The target is an Arm DNA-binding domain-containing protein from Vibrio parahaemolyticus, or possibly one domain of it. Its sequence is: MTITERALKSKNNFPTDKPHQDLADGGGLLARFYKSGKISFCYRFRWQGKQAILTIGTYPQVSLKEAREVHREAKKMLARENEHPLLCTMEQA

The site combines β-strands, a neighbouring helical surface and several loops, with nonpolar side chains lying among charged ones. The starting binder is a nanobody: QVQLQESGGGLVQPGGSLRLSCAASGLLLFLYQTSWYRQAPGKERELVATTDLAPSRAQYADSVKGRFTISRDNAKNTVSLQMNSLKPEDTAVYYCNLRPLLEGMDEEYWGQGTQVTVSS

The predicted pose of the binder on its target:
Amino acid sequence: MTITERALKSKNNFPTDKPHQDLADGGGLLARFYKSGKISFCYRFRWQGKQAILTIGTYPQVSLKEAREVHREAKKMLARENEHPLLCTMEQA
Amino acid sequence: QVQLQESGGGLVQPGGSLRLSCAASGLLLFLYQTSWYRQAPGKERELVATTDLAPSRAQYADSVKGRFTISRDNAKNTVSLQMNSLKPEDTAVYYCNLRPLLEGMDEEYWGQGTQVTVSS
Repeated sequence: MTITERALKSKNNFPTDKPHQDLADGGGLLARFYKSGKISFCYRFRWQGKQAILTIGTYPQVSLKEAREVHREAKKMLARENEHPLLCTMEQA
Repeated sequence: QVQLQESGGGLVQPGGSLRLSCAASGLLLFLYQTSWYRQAPGKERELVATTDLAPSRAQYADSVKGRFTISRDNAKNTVSLQMNSLKPEDTAVYYCNLRPLLEGMDEEYWGQGTQVTVSS
């Protein structure tokens, strides 16, 4: 199931006792719906054997289209770093 | 180790242009929200421009809109500030700033600053 503009424009918050709920778009891209009504695009991926979550931006200032473009670029940059590590010393700090 | 190296400052006449650059090492700039701040003598440090990962989401202080452009080159691990139509009130030390976009990280980085002086 992918994110739709209808889901993003809904005025109803997801019912939850948690601080947020996530709606997946695939490939690790998700929309995070906060209790406050804030919606953020995030990218969940594995980094050095651990789960990492990268904040892309807040809807609607960042559109769904833009979030998908950033997600594509993020995957490309991380693949490049894994193939030819530029900043591996950062990981050991 | 993390290092931020600002460059491109200097003395320029009113109406002139400068391009500031901030080169990062020891981290992937791509994982950070990038900003330029400035501080004039006797004043508080102020935000000049900021951008995140979204290509259309640069934000600017009202005093610099239309004159300054922030850009980033993730492949070269640099962020830049193009400053056009410079005015004496733009005189300040300019700092690059990185704030993490990864959840659970909170370490912010600052450059040492580069002086921009606009004077006839």

Residues are numbered sequentially along each chain, not by an antibody scheme. All structures are modelled, and every statement about binding is a prediction drawn from them, not a measurement.

At the outset, the binder's CDR1 lies against the target's helical surface around M77 and E81. CDR2 reaches target V62, E66 and V70, while CDR3 forms backbone hydrogen bonds with the target strand at I53 and T55. This design serves as the current lead.

The substitution L102→F in CDR3 is expected to reduce affinity sharply. The leucine rests against target F45 and L54, whereas the phenylalanine variant cannot be placed reliably on the target. Both side chains are hydrophobic, so the difficulty may lie in the ring's size or flat shape.

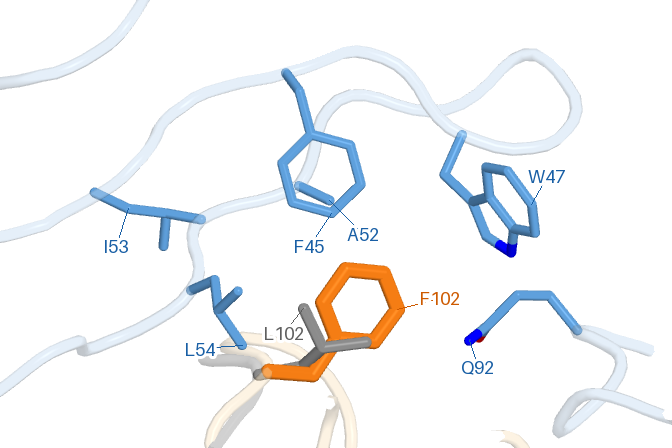
L102→F near target F45, A52 and L54, with the old side chain gray, the new one orange and target residues blue. Each close-up shows one of several predicted models, with close polar atoms joined by dashes; some don't hold up in repeat predictions, and the text doesn't count them.

With L53→V in CDR2, predicted affinity is about the same. The shorter valine still meets target I56 and V70 but no longer reaches L54, and binder A54 loses contact with target V62. The interface appears to tolerate this trimming, and the current lead keeps leucine.

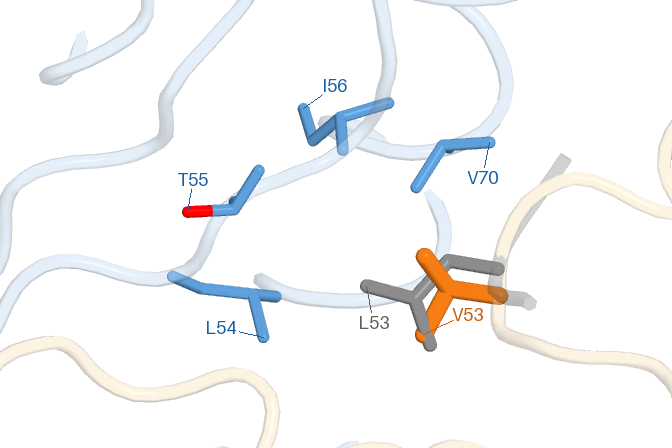
L53→V beside target L54, I56 and V70.

The variant R57→P/L102→Q is expected to be a much weaker binder. In the current lead, R57 touches target Q61 and V62, hydrogen-bonds to the Q61 backbone and forms a salt bridge with E66. Proline cannot supply those polar interactions, and glutamine brings an amide to a nonpolar contact. No dependable bound arrangement emerges, and the two effects cannot be separated.

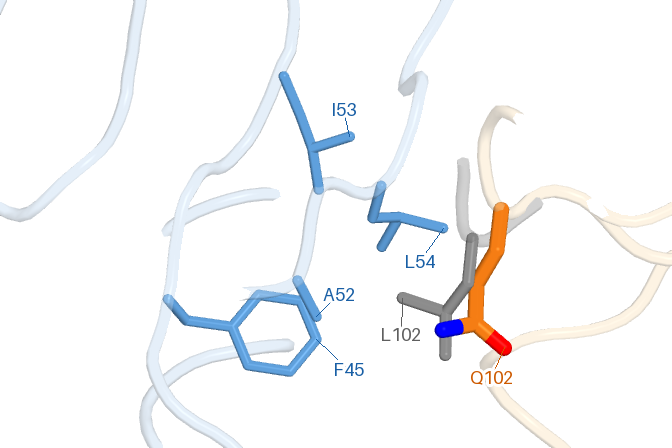
L102→Q with target F45, A52, I53 and L54.

E103→I in CDR3 is expected to enhance affinity. The glutamate's salt bridge with target R32 disappears, but isoleucine preserves the packing and backbone hydrogen bond with target I53. Binder L101 adds a hydrogen bond to target T55, and binder N77 meets target L87. A β-branched residue favors an extended backbone, which may steady the strand pairing. This variant becomes the current lead.

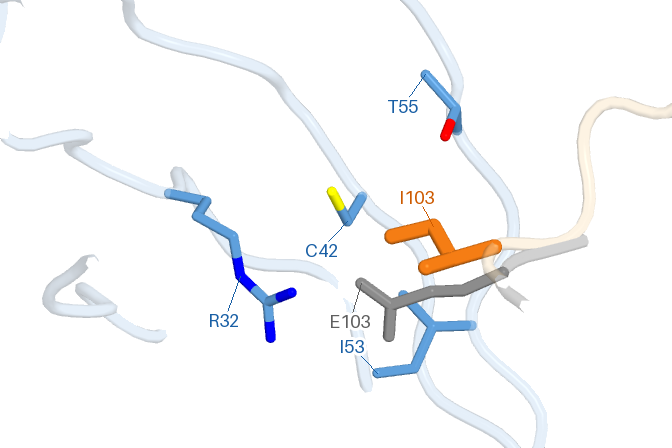
E103→I among target R32, C42, I53 and T55.

D52→G in CDR2 leaves expected affinity essentially unchanged. The aspartate only grazes target I56, and glycine makes no lasting contact, so little seems to be at stake. The current lead stands.

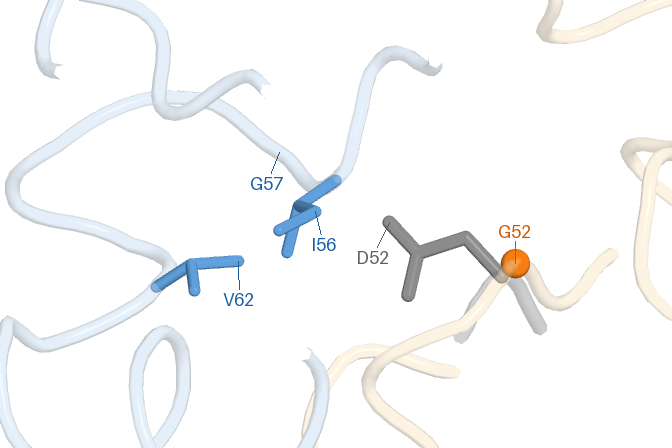
D52→G near target I56, G57 and V62.

For L101→I in CDR3, the expectation is a far weaker binder. The leucine's backbone hydrogen-bonds to target T55, while the isomeric variant has no convincing placement. Branching next to the backbone may disturb these bonds, although the contacts do not establish why isoleucine suits binder position 103 and not 101.

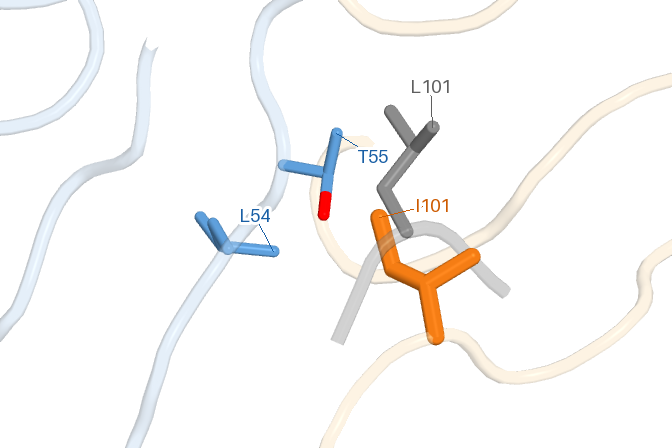
L101→I alongside target L54 and T55.

Together, D52→M/L102→Y are expected to reduce affinity greatly. The first replaces a marginal contact with target I56, the second removes the leucine lying on target F45 and L54, and the modelled complex becomes uncertain. The earlier phenylalanine result casts suspicion on the aromatic ring, though methionine may contribute.

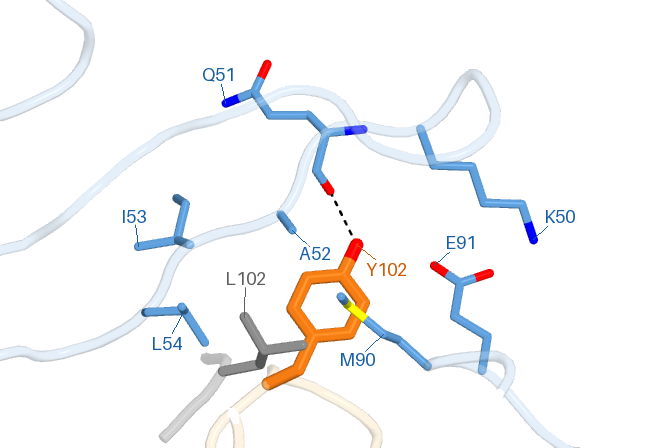
L102→Y near target A52, L54, M90 and E91.

F30→A in CDR1 is expected to give a much weaker binder. The phenylalanine spans target L54, E73, A74 and M77, of which alanine reaches only M77. A methyl group probably covers too little of this helical surface.

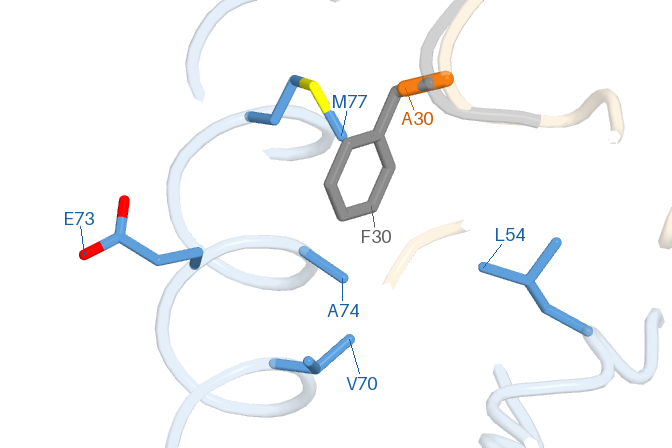
F30→A facing target L54, E73, A74 and M77.

The variant F30→I/D52→G is expected to be a stronger binder. Isoleucine retains target E73, A74 and M77 but gives up L54, and glycine has no persistent partner. Binder L53 also loses target I56, and binder N77 loses target L87, so the contacts offer no obvious reason for the gain. Since D52→G alone was neutral, the isoleucine probably matters, by itself or together with glycine. Both substitutions enter the current lead.

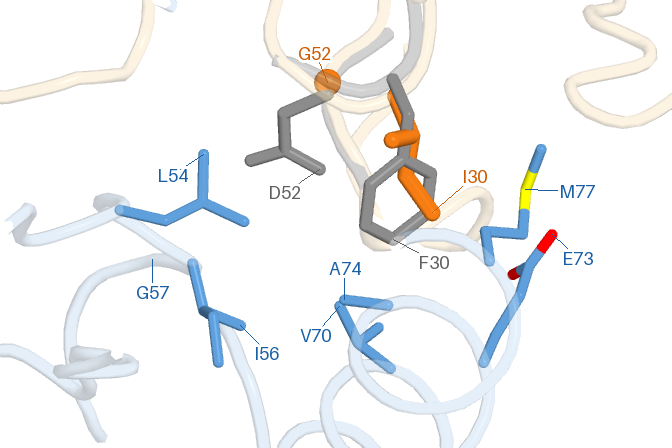
F30→I/D52→G with target I56, V62, E73, A74 and M77.

R57→T in CDR2 is expected to enhance affinity. In the current lead the arginine merely rests on target Q61, without its original salt bridge. Threonine itself only brushes the target, but binder A54 now packs against target E66, and binder S56 gains hydrogen bonds with target Q61. The smaller residue may let its neighbours settle closer, and it is carried forward.

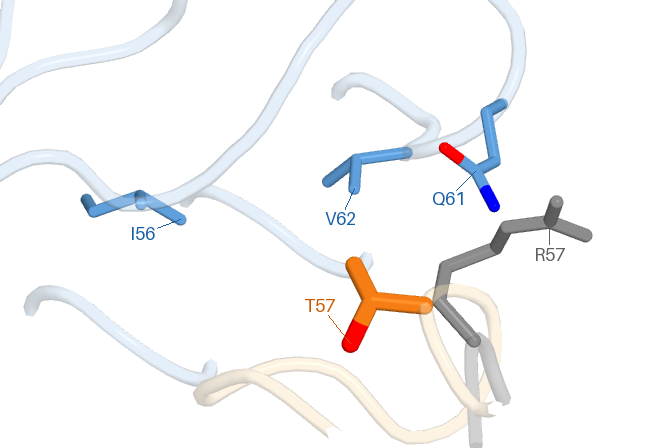
R57→T beside target I56, Q61 and V62.

With L27→V/I30→Y in CDR1, no appreciable change in affinity is expected. Valine drops faint contacts with target L87 and C88. Tyrosine keeps the helix packing, reaches target L78 and hydrogen-bonds to E73 and the A74 backbone, while binder P55 meets target E66. However, binder L31 loses target L54 and M90, and framework N74 loses its hydrogen bond to target E73. Gains and losses plausibly cancel, and the pair is not adopted.

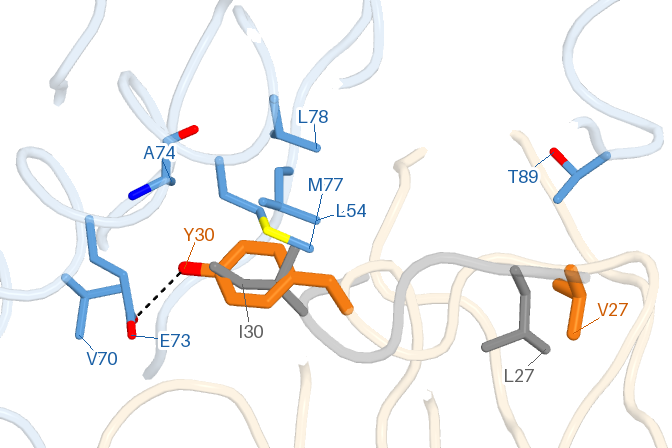
L27→V/I30→Y with target E73, A74, M77 and L78.

T34→A/R99→V is expected to bind about as well as the current lead, which is retained. Neither position consistently touches the target before or after substitution. Contacts of binder L102 with target M90 and binder M105 with target E91 lapse, apparently at little cost.

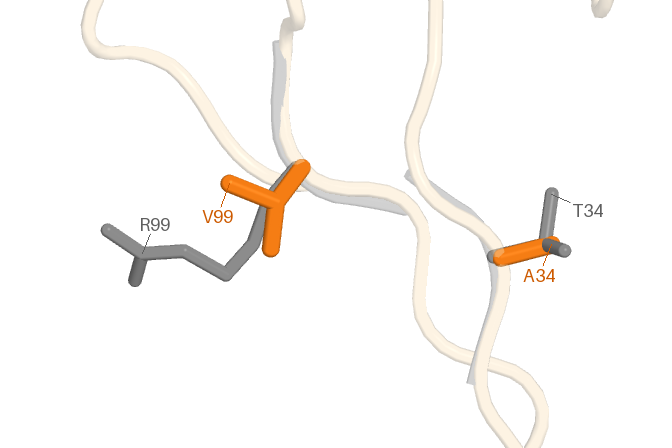
T34→A/R99→V, with no target residue close enough to be drawn.

A54→P/S56→I in CDR2 is expected to reduce affinity severely. Alanine packs against target V62 and E66, whereas proline only skims V70. Serine's hydrogen bonds with target Q61 and E66 give way to isoleucine packing on target I56, V62 and V70. The binder shifts, gaining some contacts elsewhere while CDR1 loses others with target L54, E73 and L78. Lost polar anchoring, a stiffened loop or both could be responsible.

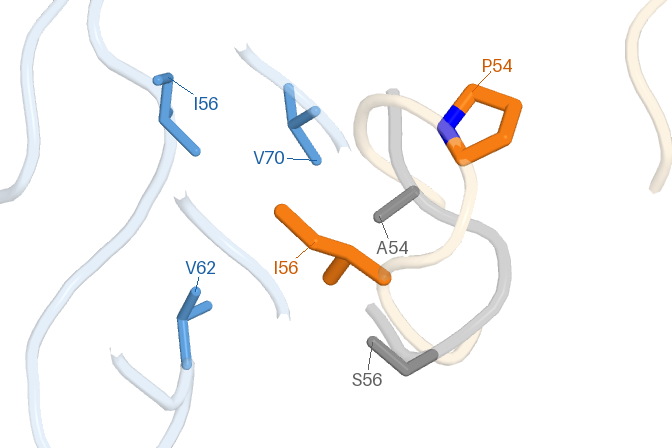
A54→P/S56→I near target I56, V62 and V70, with the old binder laid onto the new pose.

P55→K in CDR2 is expected to leave affinity much as it is. Proline lightly touches target E66, and lysine hydrogen-bonds to that residue through its backbone. The new positive charge forms no salt bridge, which may explain the lack of benefit. The current lead keeps proline.

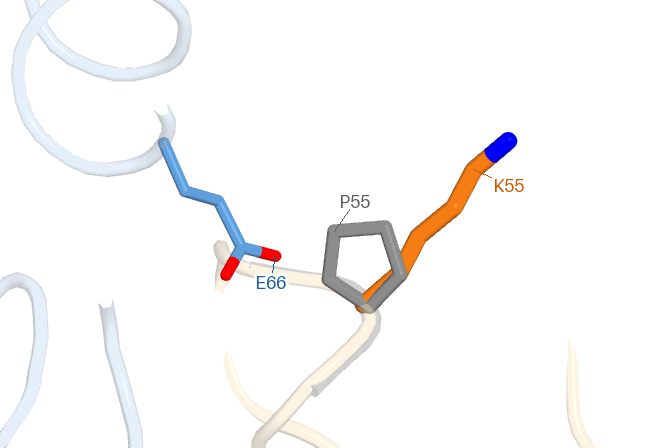
P55→K next to target E66.

T34→A on its own is predicted to be neutral for affinity. Neither threonine nor alanine engages the target steadily, consistent with the earlier paired substitution, and threonine stays.

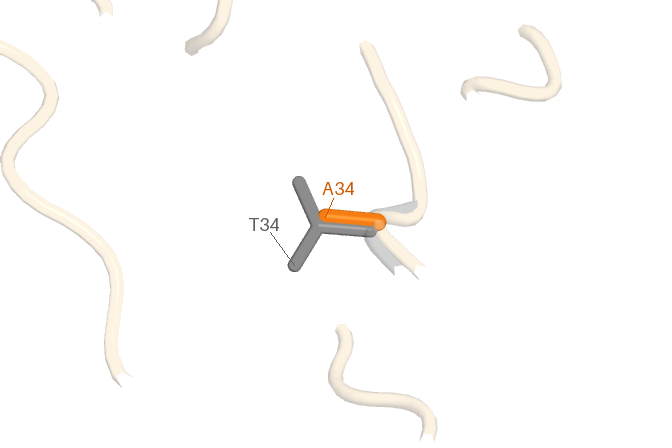
T34→A, with no target residue near enough to show.

The variant L28→I/S56→E is expected to be a weaker binder. Isoleucine preserves the contacts with target E81 and L87. Glutamate keeps a backbone hydrogen bond to target Q61 but loses serine's other bonds and places a negative charge beside target E66. Binder I30 gains target L78, while binder A54, N74 and M105 each lose a contact. Charge repulsion is a reasonable explanation, though neither substitution is tested alone.

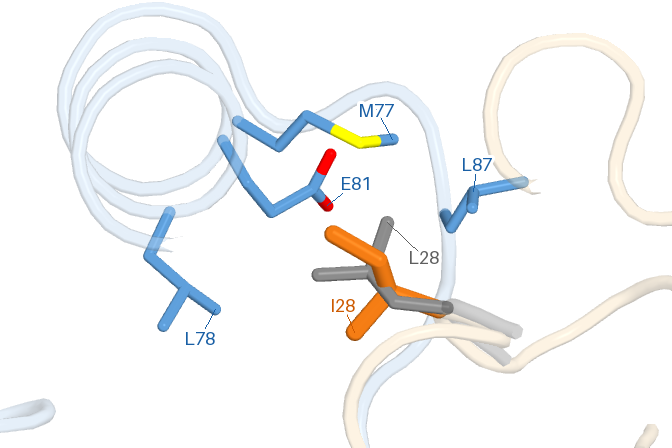
L28→I among target M77, L78, E81 and L87.

The best design overall carries F30→I/D52→G/R57→T/E103→I. Its interface is modelled with confidence, and it is expected to be a much stronger binder than the starting nanobody. Its sequence is: QVQLQESGGGLVQPGGSLRLSCAASGLLLILYQTSWYRQAPGKERELVATTGLAPSTAQYADSVKGRFTISRDNAKNTVSLQMNSLKPEDTAVYYCNLRPLLIGMDEEYWGQGTQVTVSS

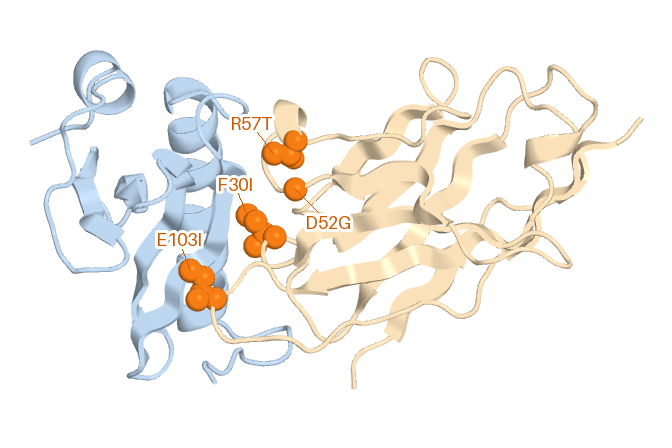
The final complex, with the target pale blue, the binder pale orange and side chains that differ from the start as orange spheres.

The predictions favor a binder that engages this target with all three loops. In CDR3, L101 and I103 pair through their backbones with target T55 and I53, while L102 covers target F45 and L54. Leucine is preferred at 101 and 102, and isoleucine is favored over a salt-bridging glutamate at 103. In CDR1, position 30 needs a substantial, largely nonpolar side chain against target A74 and M77, flanked by aliphatic contacts from binder L28 and L31. In CDR2, the favored arrangement has an aliphatic residue at 53 and compact A54, S56 and T57, with serine hydrogen-bonding to target Q61 and E66.

The same predictions argue against alanine at binder position 30, isoleucine at 101 and an aromatic ring at 102. Less certainly, because the evidence comes from paired substitutions, they discourage glutamine at 102, proline at 54 or 57, and a bulky nonpolar or acidic residue at 56.